Engineering a nanobody against a nucleotidyl transferase domain protein

The target was a polymerase nucleotidyl transferase domain-containing protein, and the sequence used may represent just one domain of it. The binder was a nanobody of 125 residues.

Target sequence: MRLKTSKRGIKEIEYLLPKIKQHMVDTYGGRLESVVLFGSFAKNNATSGSDIDIAIILKGDVNTSREIDRIIGFISDTGLEHDELISILPVSSDDIDNSAWPLYKSLREEGVAI

Starting nanobody: QVQLVESGGGSVQAGGSLRLSCAASGRTDSLHAMAWFRQAPGKERENVAVIILGNGVTYYAESVKGRFTISRDNAKNTVYLQMNSLKPEDTAVYYCAAKKRWLVPPDDPNGYDYWGQGTQVTVSS

Computed backbone of the complex, before any changes:
């Protein structure tokens, strides 16, 4: 069996990351603790159909639906403009350090703050 | 808790190569990334290269892309910086650094918890 597609990584989307970071800074201000790339792009193992996985680490309680609603317009527009799929994971800073969930462990170990 | 020891510095002519090594010892299992920084006289310390330890992904300063390569040997807890096509402007003290704080960008020196003593690299024209 032969793989025909090149793997993609952070270099292929590096041009886009400052735009995503700046929007989160503008939206959340001091509540924003960090913006973190994770998933297949952070591992240099993305394919053409892979999402750009972004965690936004926020101080205080986080309601995932509310935070996504706040930013989905920007994310959808930016994804369409650049022919990329952008997936956002809002996370409370309290949860990320203390959680044993495999996703949060992977985020801590392999995530790249931007 | 983590000790970093650099080696491999020295003097070379422009166009030459050097390989720096950084041996890490102690509680290295909690580290998120290791990096090389450099500081020329009168200038701020700047990031040169980063390696993320969980997946091996690397980052480089624009001024060294294509000339420098960061790598590691997990069996020896050693990180290397291969420096090719050296220029006089690469002259600096080079520092190995390691970080636990993964929420700070990897090119920010303030995010690094452990630092080596530094090794001098001098490139003459």

Residues are numbered sequentially along each chain, without an antibody numbering scheme. All structures were models, and all effects on binding were predicted from them rather than measured.

The site centred on the target's C-terminal stretch, where a helix carrying L107 to E110 runs into a loop from G111 onward. On one side lay the target's strand residues S34 and V36, along with I96, and on the other its helical residues I10, A42 and K43. The nanobody reached this surface with all three binding loops, CDR1, CDR2 and CDR3. Each variant was made from the incumbent, the best design so far, and compared with it. The starting nanobody was the first incumbent.

The first variant combined Y to L at position 59 with W to E at position 102, and was predicted to impair binding severely. In the incumbent, Y59 of CDR2 rested on target I10 and V112, while W102 of CDR3 lay against target V36, I96, L107 and R108. The variant could not be placed reliably, so its contacts were unknown. Putting a carboxylate in a largely nonpolar patch was a plausible cost, although the two mutations could not be separated.

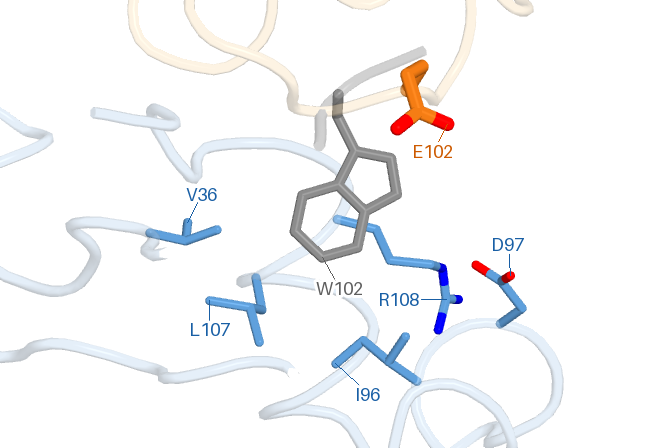
W to E at position 102, laid onto the earlier pose near target V36, I96, L107 and R108, with the old side chain gray, the new one orange and target residues blue. Only one of the repeated predictions is pictured each time, with dashes for its possible hydrogen bonds; some don't hold up in repeat predictions, and the text doesn't count them.

Next came M to T at position 34 with P to S at position 105, a pair predicted to be strongly deleterious. The nanobody's M34 had no consistent contact with the target, and its P105 sat against target A113. No dependable complex emerged. Methionine at this position usually points into a nanobody's core, and proline restricts a loop's backbone, so either mutation might have loosened the binding surface.

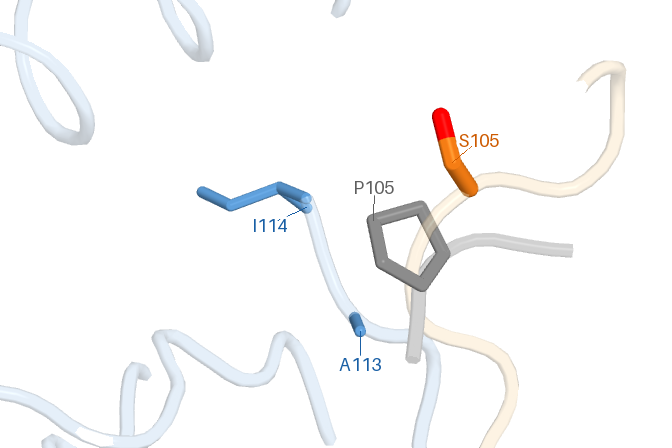
P to S at position 105, with target A113 and I114.

H to Y at position 32, together with V to I at position 104, was predicted to impair binding. H32 of CDR1 had hydrogen bonded to the backbone of target R108 and G111, whereas V104 of CDR3 only grazed target A113. The variant's placement was uncertain. Tyrosine holds its polar group farther out than histidine and may have been unable to make the same bonds, but the isoleucine could also have contributed.

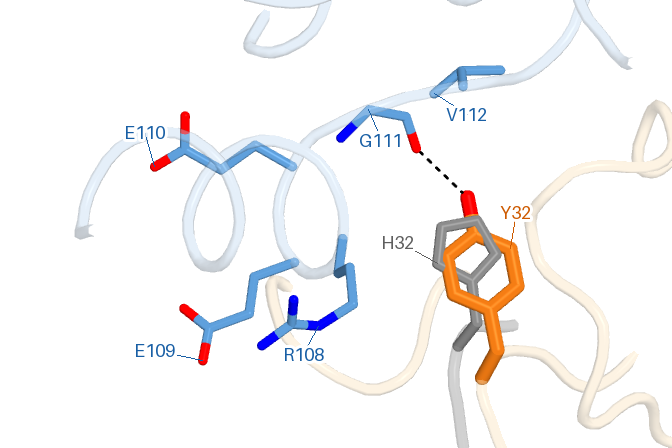
H to Y at position 32, beside the target segment from R108 to V112.

Changing Y to D at position 59 and L to H at position 103 was predicted to weaken binding greatly. The incumbent's L103 lay along target E33 and S34, with its backbone hydrogen bonded to S34. The new residues had no trustworthy contacts to inspect. Aspartate would bring a charge to the nonpolar target residues I10 and V112, which was one possible explanation.

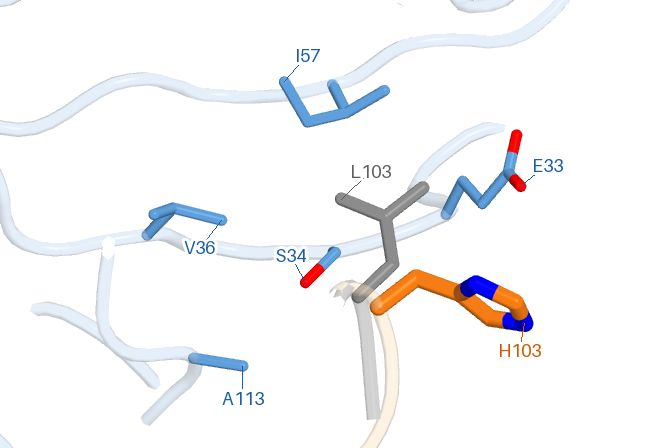
L to H at position 103, laid onto the earlier pose near target E33, S34 and V36.

The single mutation G to R at position 54 was predicted to be highly deleterious. G54 of CDR2 just brushed target E109 and E110, so a positive charge might have seemed a natural partner, yet the modelled complex did not settle. The loop may have needed glycine's small size or its freedom to adopt unusual backbone angles.

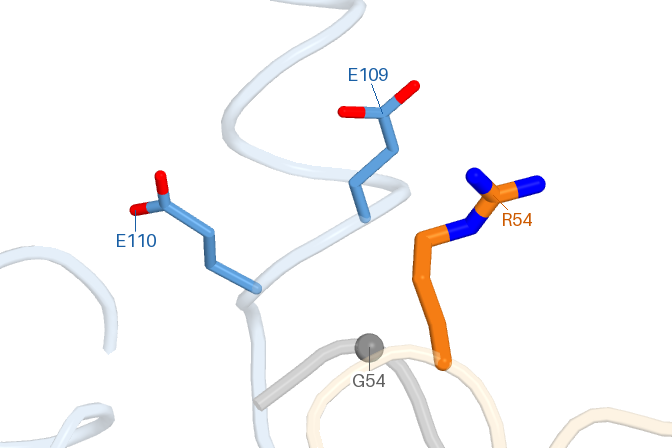
G to R at position 54, with target E109 and E110.

Another single mutation, W to Y at position 102, was predicted to impair binding sharply. It kept an aromatic ring for the patch formed by target V36, I96, L107 and R108, but gave no reliable binding geometry. With the rest of the starting loop unchanged, the smaller ring may have been unable to replace tryptophan's broad contact.

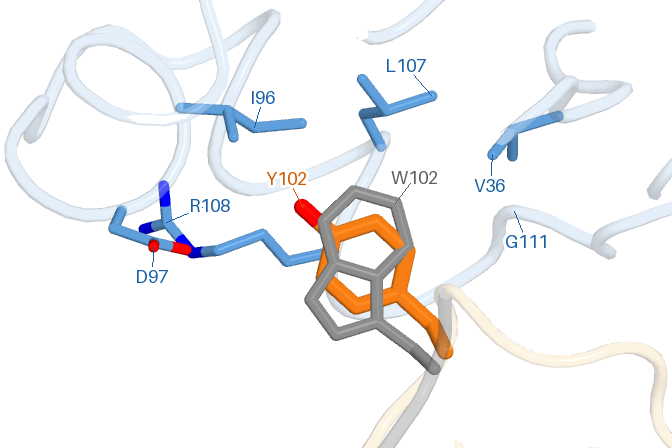
W to Y at position 102, among target V36, I96, L107 and R108.

For V to N at position 57 with P to L at position 106, the prediction was a large loss of binding. The nanobody's V57 had leaned on target K43, and its P106 on target V112. Where the variant would sit was unclear. Asparagine offers less nonpolar surface to the hydrocarbon stem of a lysine, and leucine is bulkier than proline, so either could have disturbed the fit.

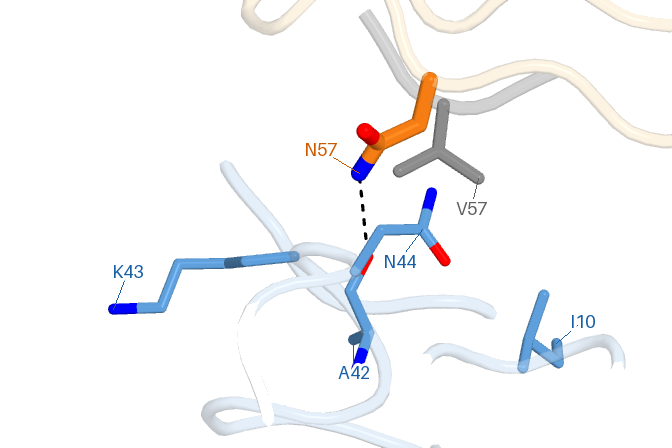
V to N at position 57, near target I10, A42 and K43.

G to L at position 54, paired with P to Y at position 105, was predicted to be very deleterious. Large side chains replaced compact residues beside target E109 and E110 and beside target A113, respectively, and no credible arrangement resulted. Crowding or altered loop shape could account for this, consistent with the earlier variants at both positions.

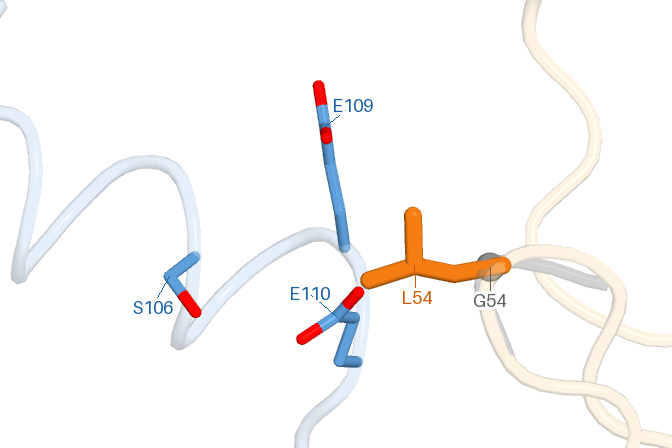
G to L at position 54, laid onto the earlier pose near target E109 and E110.

W to Y at position 102 was then combined with L to Y at position 103, and the variant was predicted to improve binding greatly. Y102 kept tryptophan's contacts with target V36, I96, L107 and R108 and added a hydrogen bond to the backbone of I96. Y103 preserved the backbone bond to target S34 and now lay against target I96, in place of leucine's packing along E33 and S34. In CDR1, the backbones of D29 and S30 gained hydrogen bonds to target R108.

Since Y102 alone had been deleterious, its value evidently depended on its neighbour. The two rings may have covered target I96 together in a way that one could not, though Y103 was never tested beside tryptophan. This variant became the incumbent.

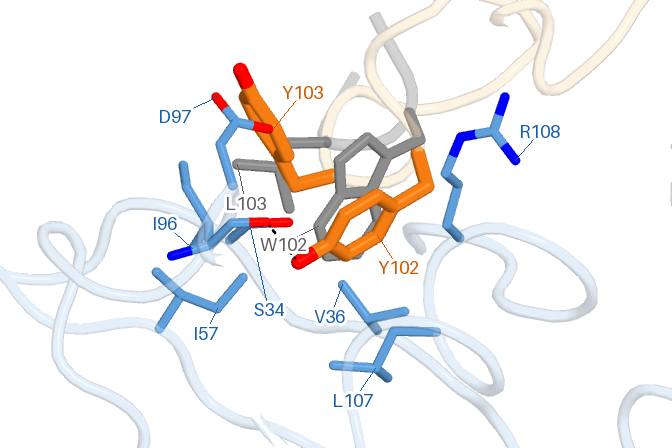
W to Y at position 102 and L to Y at position 103, with target S34, V36, I96, L107 and R108.

Y to V at position 59 with P to T at position 106 was predicted to be beneficial. V59 made only light contact with target I10 and V112, but the nanobody's V57 now reached target I10 and its I52 reached target E110. T106 exchanged proline's contact with target V112 for a hydrogen bond between its backbone and that of target A113. Threonine has the backbone NH that proline lacks, which may have allowed this pairing.

There were apparent costs. The nanobody's D29 lost its bond to target R108, its Y102 and P105 lost contact with target V36 and A113 respectively, and its E62 approached the like charge of target E14. Neither mutation could be credited alone, and both passed into the new incumbent.

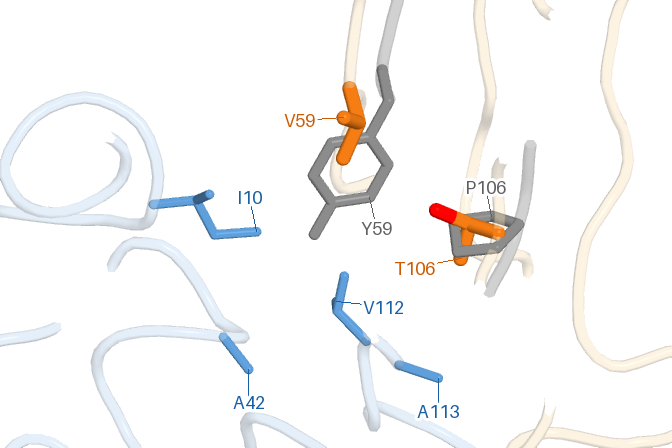
Y to V at position 59 and P to T at position 106, with target I10, V112 and A113.

A variant carrying L to V at position 31 and Y to M at position 103 was predicted to impair binding substantially. V31 lost leucine's faint contact with target R108. M103 kept the backbone bond to target S34, but lay against target E33, S34 and I57 instead of I96. The nanobody's Y102 lost its hydrogen bond to target I96, and its S30 lost the bond to target R108. New contacts from H32 to target E109 and from Y102 to target I57 apparently did not compensate. The pattern supported the idea that Y103 helped position Y102, although the CDR1 mutation may have shared responsibility.

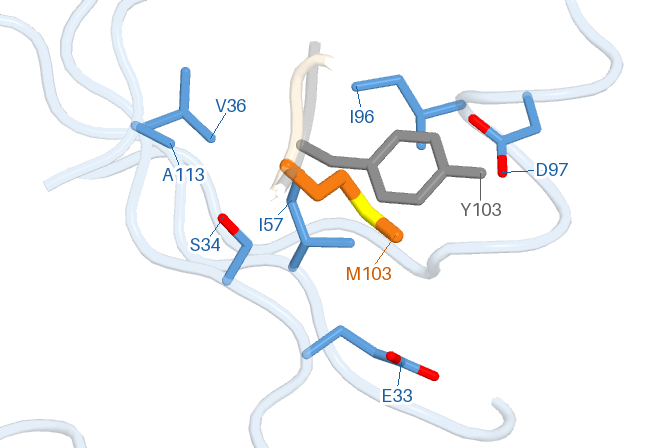
Y to M at position 103, with target E33, S34, I57 and I96.

With V to S at position 59 and T to S at position 106, binding was predicted to suffer badly, and the complex was poorly defined. The incumbent's V59 had scarcely met target I10 and V112, and serine could in principle make the same backbone bond to target A113 as T106, so the contacts did not explain the result. The lost branched side chains may have helped to shape the nanobody's surface.

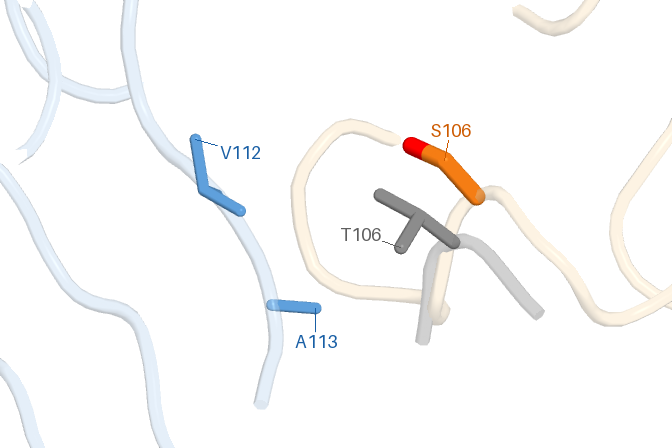
T to S at position 106, beside target V112 and A113.

On its own, N to A at position 55 was predicted to improve binding. N55 of CDR2 had hydrogen bonded to the backbone of target A42 and rested against target E110. A55 gave up that bond but retained the E110 contact, added one with target K43, and formed a backbone-to-backbone hydrogen bond with target E109. The nanobody's E62 was also no longer close to target E14. The smaller side chain probably let the loop settle closer to the target. The incumbent now carried A55 as well.

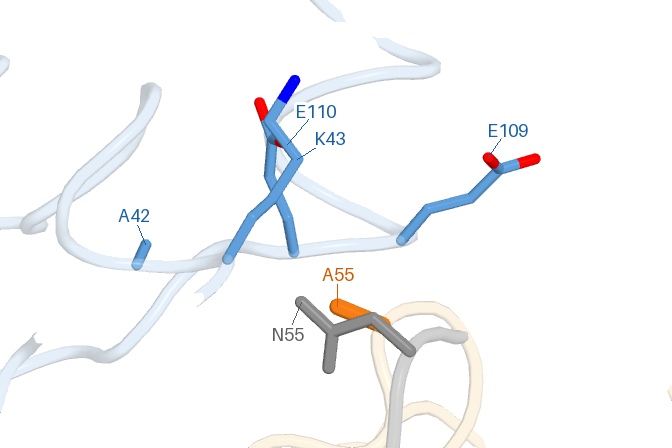
N to A at position 55, with target A42, K43, E109 and E110.

Y to H at position 102 was predicted to be severely deleterious. The incumbent's tyrosine lay against target I96, L107 and R108 and hydrogen bonded to the backbone of I96, while the histidine variant had no well-determined position. The shorter, more polar ring probably could neither reach that backbone nor cover the patch as well.

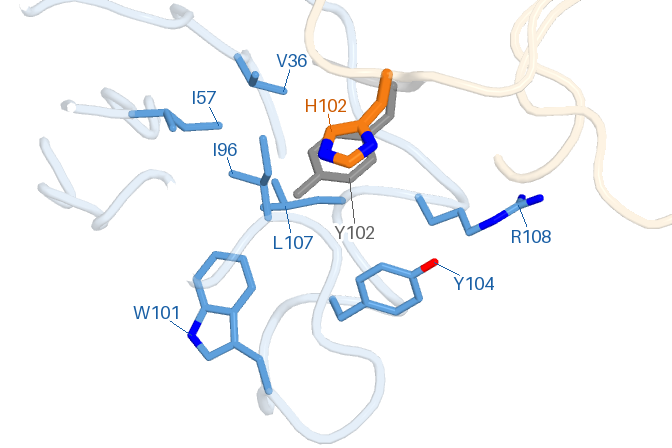
Y to H at position 102, laid onto the earlier pose near target I96, L107 and R108.

Combining V to F at position 57 with Y to R at position 102 was predicted to impair binding heavily, and left the interface unresolved. Phenylalanine may have been too large for valine's place against target I10 and K43. Arginine would have removed the ring from the nonpolar patch and put a positive charge near target R108. Either could have been the cause.

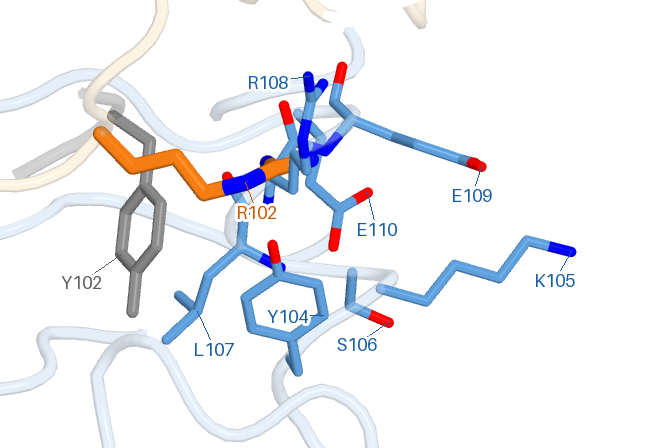
Y to R at position 102, laid onto the earlier pose near target Y104, L107 and R108.

T to S at position 58 and Y to D at position 103 together brought a steep predicted decline in binding, with no convincing model of the complex. The nanobody's T58 had only skimmed target I10. Aspartate seemed the likelier culprit, because it removed the ring that lay against target I96 and introduced a negative charge near target E33, but it was not tested alone.

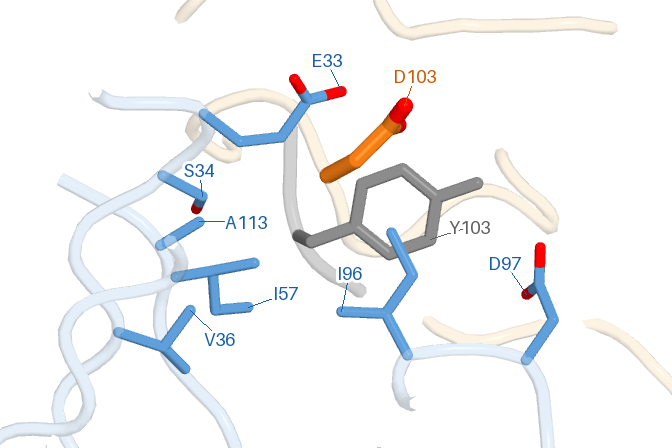
Y to D at position 103, laid onto the earlier pose near target E33, S34 and I96.

G to K at position 54 with V to E at position 57 was predicted to be strongly deleterious. The incumbent's G54 lightly met target E109 and its V57 lay against target I10 and K43, so each new charge had a potential partner. Even so, no reliable placement was found. Any attraction may have been outweighed by the loss of glycine's compactness or valine's nonpolar surface.

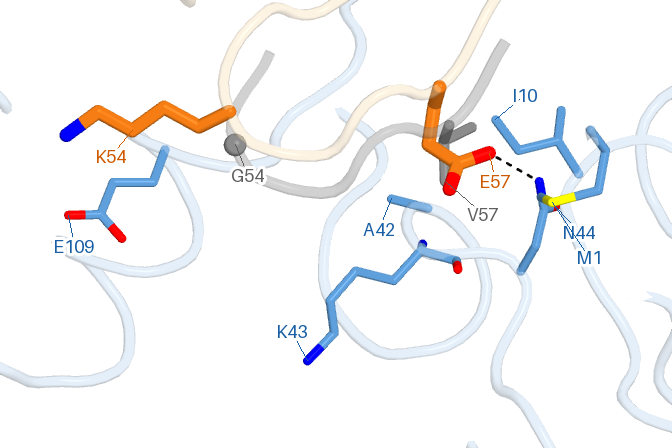
G to K at position 54 and V to E at position 57, with target I10, K43 and E109.

The best design overall was the incumbent carrying A55, V59, Y102, Y103 and T106. It was predicted to bind far better than the starting nanobody, and its interface was modelled with confidence. In that model the nanobody's P105 also rested on target I114, and its framework residue K65 formed a salt bridge with target E14.

Final nanobody: QVQLVESGGGSVQAGGSLRLSCAASGRTDSLHAMAWFRQAPGKERENVAVIILGAGVTVYAESVKGRFTISRDNAKNTVYLQMNSLKPEDTAVYYCAAKKRYYVPTDDPNGYDYWGQGTQVTVSS

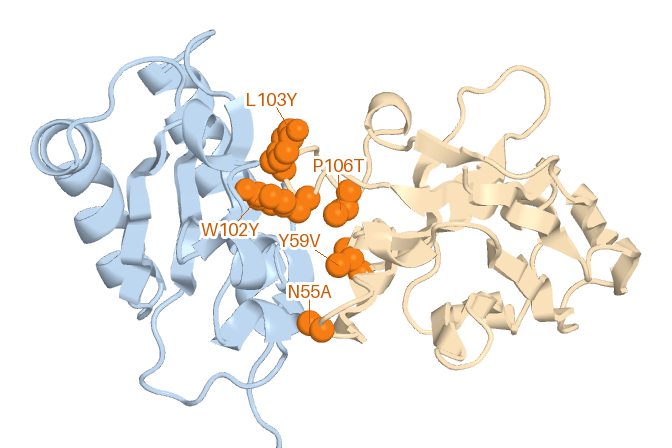
The whole final complex, with the target pale blue, the nanobody pale orange and the side chains that differ from the start as orange spheres.

For this target, the predictions favored a binder that covered its nonpolar patches and hydrogen bonded to its exposed backbone. In CDR3, they favored tyrosines at 102 and 103 as a pair, the first against target I96, L107 and R108 and the second against I96, with its backbone bonded to target S34. They also favored keeping P105 and pairing the backbone of T106 with target A113, a gain seen together with V59. In CDR1, the preferred design retained H32, bonded to the backbone of target R108 and G111, and S30, bonded to R108. CDR2 did best with glycine at 54, alanine at 55 and branched nonpolar residues at 52 and 57, facing target E110 and V112 and target I10 and K43, respectively.

The predictions disfavored large side chains at 54, histidine or charged residues at 102 and 103, tyrosine at 102 without its partner, and serines together at 59 and 106, although much of this evidence came from paired mutations. No variant that introduced a charged side chain was predicted to improve binding, even when the target offered an opposite charge nearby.